Minibinder mutants against a conserved Sulfolobaceae protein

Target, a conserved protein from Sulfolobaceae: MESLDLTTDVEKGTCESGSTYMSLLRFWLEVGGNKEVKVIAWKGRQEGQVDNWVSQMADKGVKIVDKKINSEKVTYIIYLS

Starting binder: SPSVYLPALRRARELLDATREKFYRERPHLAGDVDEFVALARRKIREQQARYGARDPQRFRSWLEAIIASAQLLYNFAN

Predicted complex (target, then binder):
């Protein structure tokens, strides 16, 4: 199962604003869709961005299959169409 | 038949170009990142067209519509 870990993104001198959407789109393009994938996000802002992205892509067949929260991280299983 | 997906293909290409131009204008610090995204998307469009364009043009069209929705979301973020 392919995995995207948004929590390991370390960028020198860059604003993290909005890069989650670009990371999710790149990941989907790279893995090719029609499969379940794992996404790991920080609780809070990244979690909200992943939730929003899935919500806006739902009519294209993207959906959360499972969502588990521990401590400070959220682990998703997401179906990509 | 190519007529099934050609309008969506044109729209996807136009939106990728428009998104790139908007990032250059309004978020130039992300211009390199959006260039990489657009290049990847164009390559994947060619690959998906080669894979499904003749054999399953409706699947390719549906995939293109998802690309368009994703690129529209990114375009709107560039504000």
């Amino acid at each position: 199962m392919e995995s995207l870990d948004l929590t390991t993104d370390v960028e020198k001198g860059t604003c993290e604003s909005g890069s989650t959407y670009m990371s999710l789109l790149r990941f989907w393009l790279e893995v090719g869709g029609n499969k379940e994938v794992k996404v790991i996000a920080w609780k809070g802002r990244q979690e909200g961005q992943v939730d929003n992205w899935v919500s806006q892509m739902a009519d294209k067949g993207v959906k959360i299959v499972d969502k588990k929260i521990n401590s400070e991280k959220v682990t998703y299983i997401i179906y990509l169409s | 038949s190519p007529s099934v997906y050609l309008p969506a293909l044109r729209r996807a290409r136009e939106l990728l170009d428009a998104t790139r131009e908007k990032f250059y204008r309004e978020r130039p610090h992300l211009a390199g990142d959006v260039d990489e995204f657009v290049a990847l998307a164009r390559r994947k469009i060619r690959e998906q067209q080669a894979r499904y364009g003749a054999r399953d043009p409706q699947r390719f069209r549906s995939w293109l519509e998802a690309i368009i929705a994703s690129a529209q979301l990114l375009y709107n973020f560039a504000n």

All structures and binding changes described here are computed predictions, not laboratory measurements.

Mutant 1. Q: Is the phenylalanine 37 to leucine mutant predicted to bind worse than the starting binder, the first baseline? A: No, it is predicted to bind far better, and becomes the baseline. On binder helix 2, Leu37 keeps the target's Met22 and Leu25 but trades Leu29 for Arg26. Elsewhere, binder Arg27 gains a salt bridge to target Glu16, binder Ser70 a hydrogen bond to target Trp53, and binder Phe77 a contact with target Tyr21. Removing the rigid ring may let the whole binder settle more snugly.

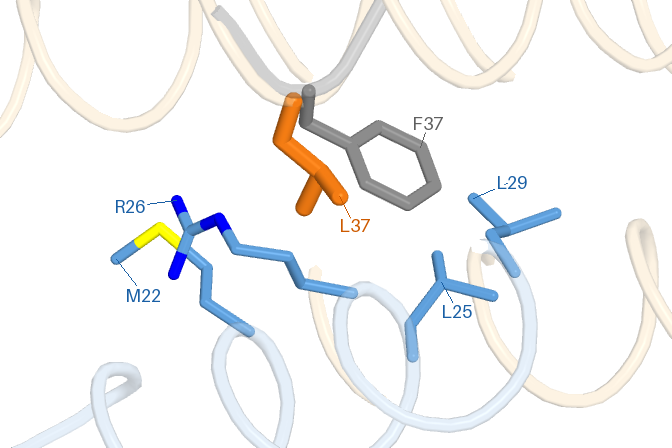
Binder phenylalanine 37 to leucine, with the old side chain in gray, the new one in orange, and target Met22, Leu25, Arg26 and Leu29 in blue. In every panel, a dashed line is a polar contact in that particular model; the text counts only contacts that most of the models share.

Mutant 2. Q: Do arginine 27 to histidine, lysine 44 to tryptophan and alanine 69 to phenylalanine together raise, lower or preserve binding? A: They lower predicted binding sharply, so the baseline stays. The binder's loop loses its salt bridge to target Glu16, while position 44 still meets target Leu29. Binder Ala69 grazes target Gln56 and Met57, whereas Phe69 leans on target Lys60. Binder Glu65 gains a salt bridge to that lysine, but binder Trp63 and Ser70 lose target Leu29 and Met57, respectively. The added bulk may unseat helix 3, though no single mutation can be blamed.

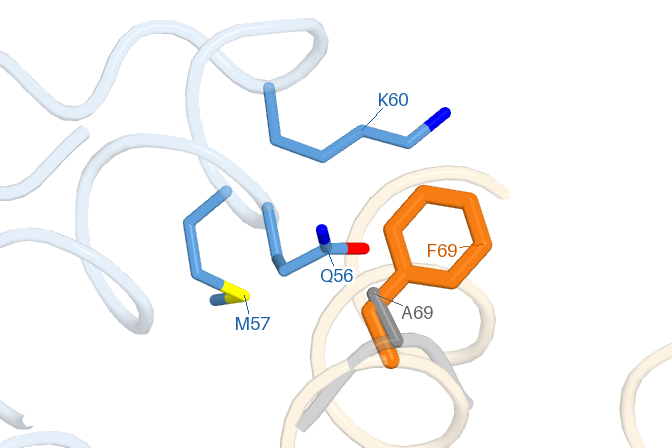
Binder alanine 69 to phenylalanine, beside target Gln56, Met57 and Lys60.

Mutant 3. Q: What effect does leucine 74 to glycine have on affinity? A: Predicted affinity decreases, and the mutation is dropped. Leu74, on binder helix 3, rests against the target's Gly18, Tyr21 and Met22, while glycine only brushes Tyr21. Losing the side chain probably leaves a gap in this hydrophobic patch, and glycine's flexibility may also weaken the helix.

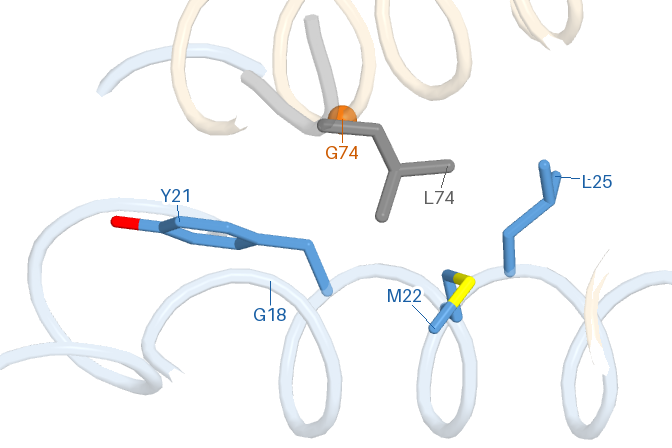
Binder leucine 74 to glycine, with target Gly18, Tyr21, Met22 and Leu25.

Mutant 4. Q: Does arginine 13 to tyrosine make the binder stickier? A: No, it is modelled as about equally sticky, and the baseline stands. Neither side chain at this helix 1 position has a lasting contact with the target. A contact appears elsewhere, between binder Asp33 and target Met22, with no evident benefit.

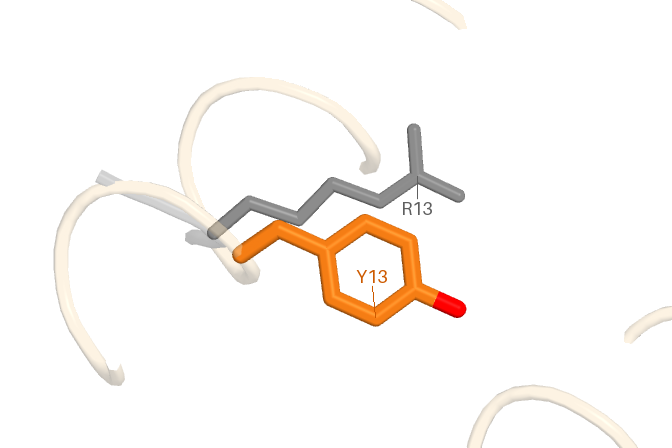
Binder arginine 13 to tyrosine, with no target residue close enough to draw.

Mutant 5. Q: Is the leucine 73 to isoleucine mutant worse at binding than the baseline? A: No, it is predicted to be better, and is carried forward. On helix 3, Ile73 retains the target's Tyr21, Trp53 and Gln56 and adds Met57. Binder Ala69 also settles against that methionine, while binder Ser70 loses target Leu25. The two side chains are equal in size, so the gain probably comes from shape: isoleucine branches nearer the backbone, which seems to suit this site.

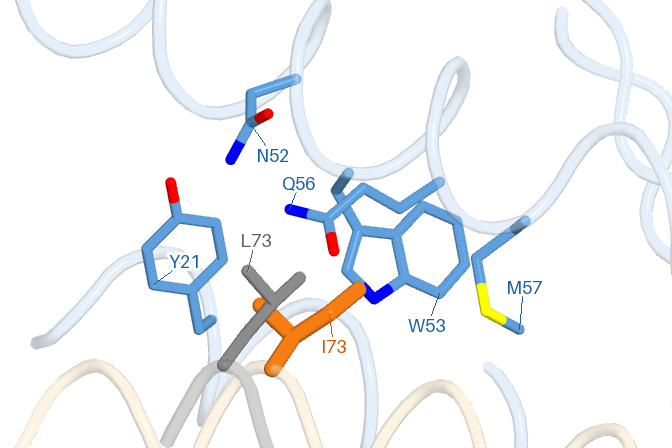
Binder leucine 73 to isoleucine, among target Tyr21, Trp53, Gln56 and Met57.

Mutant 6. Q: Does isoleucine 67 to leucine raise, lower or preserve binding? A: It raises predicted binding, giving a new baseline. This helix 3 residue switches partners from the target's Leu29 to Trp28, and binder Ala69 gives up target Met57. Leucine branches farther from the backbone, which may help it reach the broad tryptophan ring, and it generally suits helices well. The opposite swap is favored at position 73, so local fit probably matters more than a general preference.

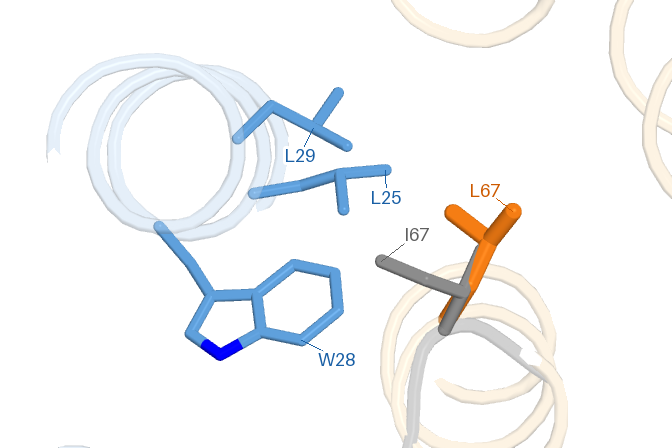
Binder isoleucine 67 to leucine, beside target Leu25, Trp28 and Leu29.

Mutant 7. Q: How do lysine 44 to isoleucine, glutamate 65 to aspartate and leucine 67 to isoleucine together affect affinity? A: Computed affinity decreases, and none is kept. Binder position 44 holds on to target Leu29, but the shorter Asp65 scarcely reaches target Lys60. Binder Ile67 returns from target Trp28 to Leu29, and binder Trp63 also loses Trp28, although binder Ala69 regains target Met57. Undoing the previous mutation plausibly explains part of the decline, but the shares of the other two are unknown.

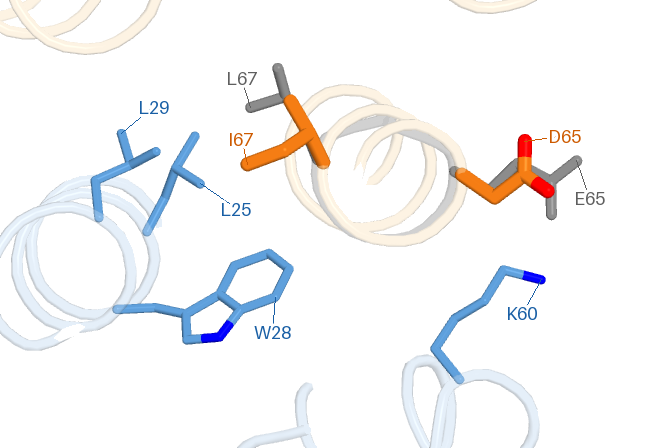
Binder leucine 67 to isoleucine and glutamate 65 to aspartate, with target Leu25, Trp28, Leu29 and Lys60.

Mutant 8. Q: Do leucine 37 to alanine, lysine 44 to glutamate and phenylalanine 77 to leucine make the binder stickier? A: No, it is predicted to be less sticky, so the baseline holds. Ala37 touches the target's Arg26 but no longer Met22 or Leu25. Leu77 keeps target Tyr21 and loses Ser17, while Glu44 stays against target Leu29. A new salt bridge from binder Glu36 to target Arg26 does not make up the difference. Lost hydrophobic packing at position 37 is a plausible cause, but that mutation is not tested alone.

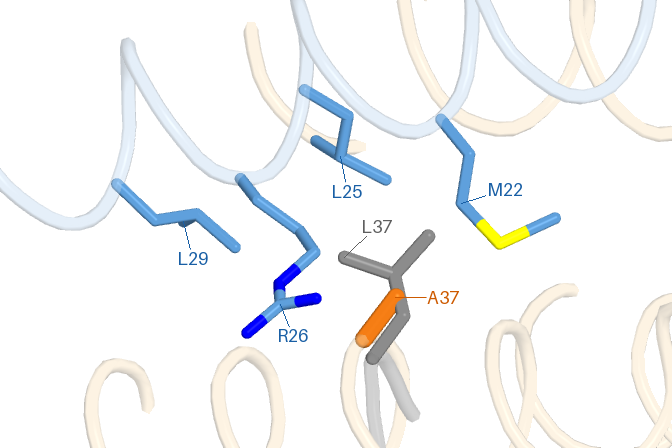
Binder leucine 37 to alanine, facing target Met22, Leu25, Arg26 and Leu29.

Mutant 9. Q: Is the tyrosine 24 to histidine mutant worse at binding than the baseline? A: No, it is predicted to be equivalent, and is not adopted. Neither ring at this helix 1 position steadily engages the target, which probably explains why a smaller, more polar one makes no difference.

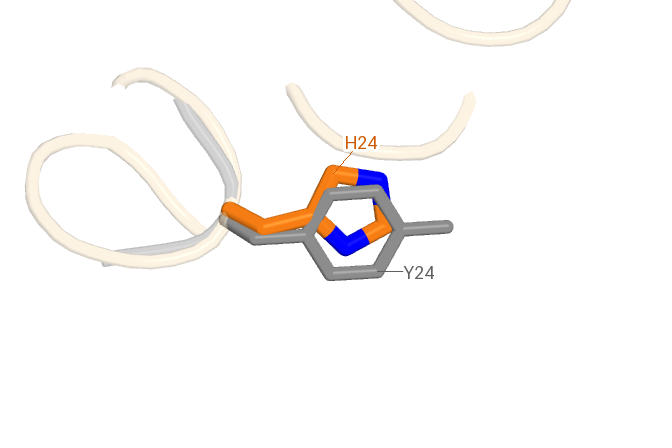
Binder tyrosine 24 to histidine, with no target residue near enough to show.

Mutant 10. Q: Do glutamate 26 to asparagine, tryptophan 63 to phenylalanine and phenylalanine 77 to serine raise, lower or preserve binding? A: They raise predicted binding, and all three join the baseline. Position 26, on binder helix 1, remains out of contact. On helix 3, Phe63 keeps target Trp28 and Leu29, and Ser77 keeps target Ser17 and Tyr21. Binder Leu67 now also reaches target Leu25. Smaller side chains may let helix 3 lie closer while keeping its partners, but the credit belongs to the set.

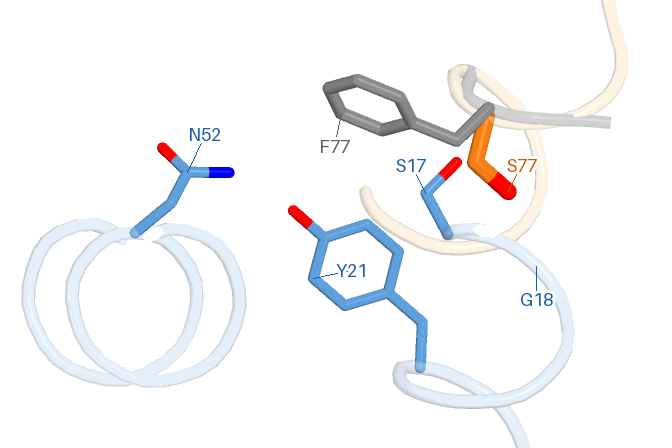
Binder phenylalanine 77 to serine, near target Ser17, Gly18, Tyr21 and Asn52.

Mutant 11. Q: What does leucine 67 to tyrosine do to affinity? A: It has no discernible effect on predicted affinity, and leucine stays. Tyrosine lies against the same target residues, Leu25 and Trp28. Binder Leu40 picks up target Glu30 as binder Ser70 loses target Leu25. Reaching Trp28, as leucine and tyrosine do and isoleucine does not, may matter more here than size.

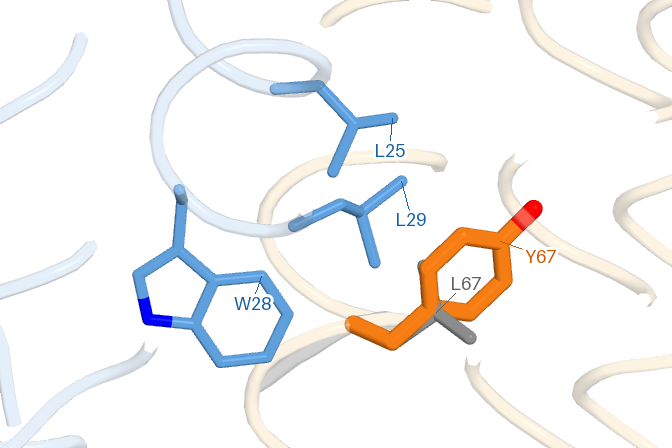
Binder leucine 67 to tyrosine, beside target Leu25, Trp28 and Leu29.

Mutant 12. Q: Does arginine 27 to serine make the binder stickier? A: No, it is expected to be about equally sticky, and arginine is retained. The short serine gives up the loop's salt bridge to target Glu16 at no apparent cost, perhaps because water competes well for these charges. This suggests that losing the same bridge is not enough to explain the large drop in mutant 2.

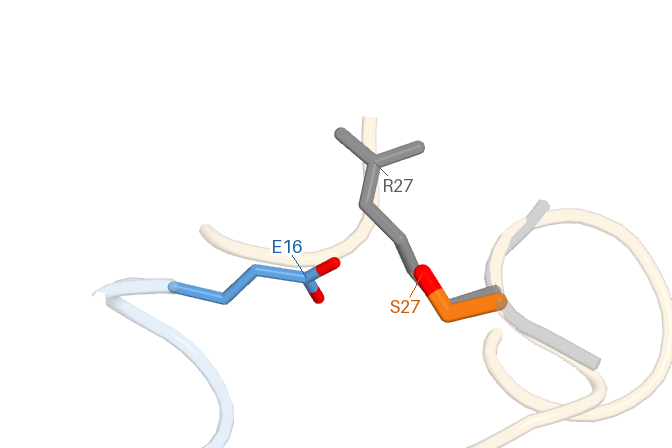
Binder arginine 27 to serine, with target Glu16.

Mutant 13. Q: Is the mutant combining threonine 19 to valine, tyrosine 24 to histidine and alanine 54 to glycine worse at binding than the baseline? A: No, it is computed to be equivalent, and the baseline is unchanged. The two helix 1 positions and loop position 54 have no stable target contact before or after. Elsewhere, binder Ala69 gains target Met57, while binder Phe23 and Ser70 lose target Met22 and Leu25, respectively. These shifts seem either minor or offsetting.

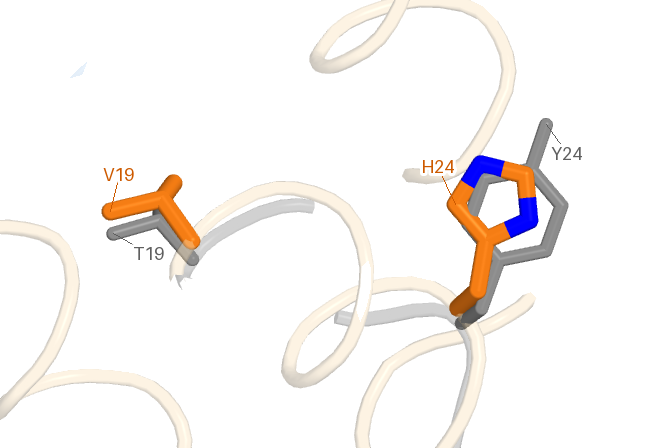
Binder threonine 19 to valine and tyrosine 24 to histidine, with no target residue close enough to draw.

Mutant 14. Q: Does glutamate 36 to arginine raise, lower or preserve binding? A: It preserves predicted binding, and is not carried forward. Glu36, on binder helix 2, only grazes target Arg26, and arginine makes no lasting contact. The reversed charge could repel that target residue, but a long, flexible side chain can probably point away.

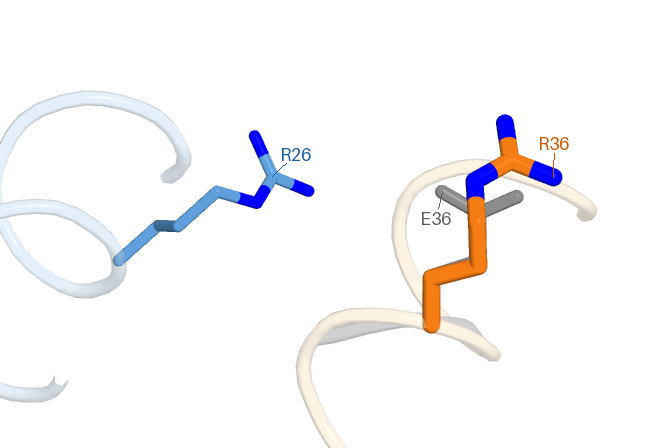
Binder glutamate 36 to arginine, near target Arg26.

Mutant 15. Q: How does alanine 66 to tryptophan affect affinity? A: Modelled affinity shows no discernible change, so alanine stays. On helix 3, Ala66 touches the target's Trp28 and Lys60. Tryptophan leaves the lysine and spreads across target Trp28, Trp53, Met57, Val62 and Ser81, hydrogen bonding to that serine, including its backbone. However, binder Leu67 loses target Trp28, and binder Ser70 loses both its packing and its hydrogen bond with target Trp53. The large ring appears to gain its contacts at its neighbors' expense.

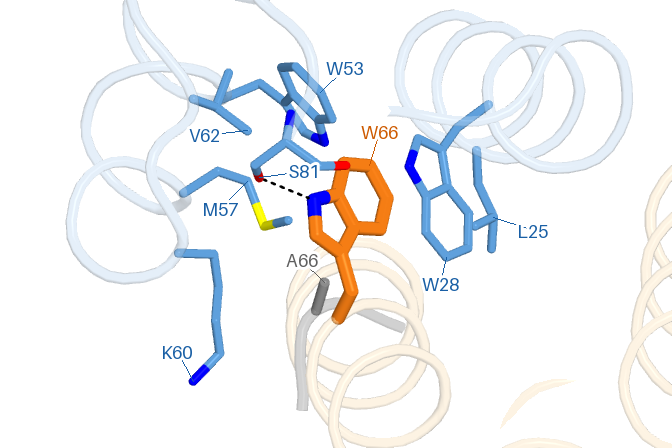
Binder alanine 66 to tryptophan, among target Trp28, Trp53, Met57, Lys60, Val62 and Ser81.

Mutant 16. Q: Does aspartate 17 to alanine make the binder stickier? A: No, it is predicted to be about equally sticky, and the baseline remains. Neither residue at this helix 1 position holds a target contact, so removing the charge probably matters little to the interface.

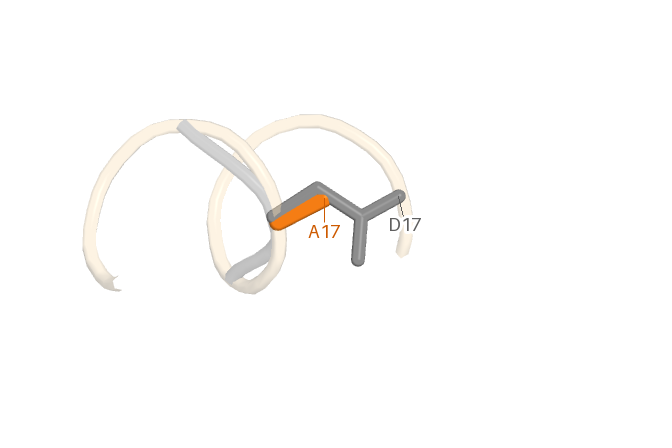
Binder aspartate 17 to alanine, with no target residue near enough to show.

The best design overall is mutant 10, predicted to bind far better than the start. It carries glutamate 26 to asparagine, phenylalanine 37 to leucine, tryptophan 63 to phenylalanine, isoleucine 67 to leucine, leucine 73 to isoleucine and phenylalanine 77 to serine.

Final binder: SPSVYLPALRRARELLDATREKFYRNRPHLAGDVDELVALARRKIREQQARYGARDPQRFRSFLEALIASAQILYNSAN

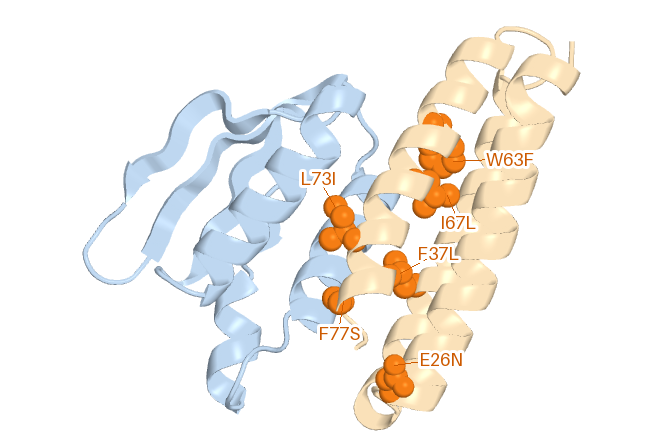
The whole final complex, with the target in pale blue, the binder in pale orange and the side chains that differ from the start as orange spheres.

Against this target, the predictions favor well-fitted hydrophobic side chains on binder helices 2 and 3. Leu37 covers target Met22, Leu25 and Arg26, and is much preferred to phenylalanine. Leucine or tyrosine at 67 reaches target Trp28, Ile73 fits against target Tyr21, Trp53 and Met57, and Leu74 covers target Gly18, Tyr21 and Met22. Among them, the small, polar Ser70 hydrogen bonds to target Trp53, though it is never itself varied. Binder Phe63 and Ser77 are favored as a set with Asn26.

The predictions argue against glycine at 74 and isoleucine at 67 and, less certainly because they come in combinations, against alanine at 37 and large aromatics at 44 and 69 together. They are largely indifferent to the salt bridge with target Glu16 and to the tested positions outside the interface, and favor side chains that fill their own site without displacing their neighbors.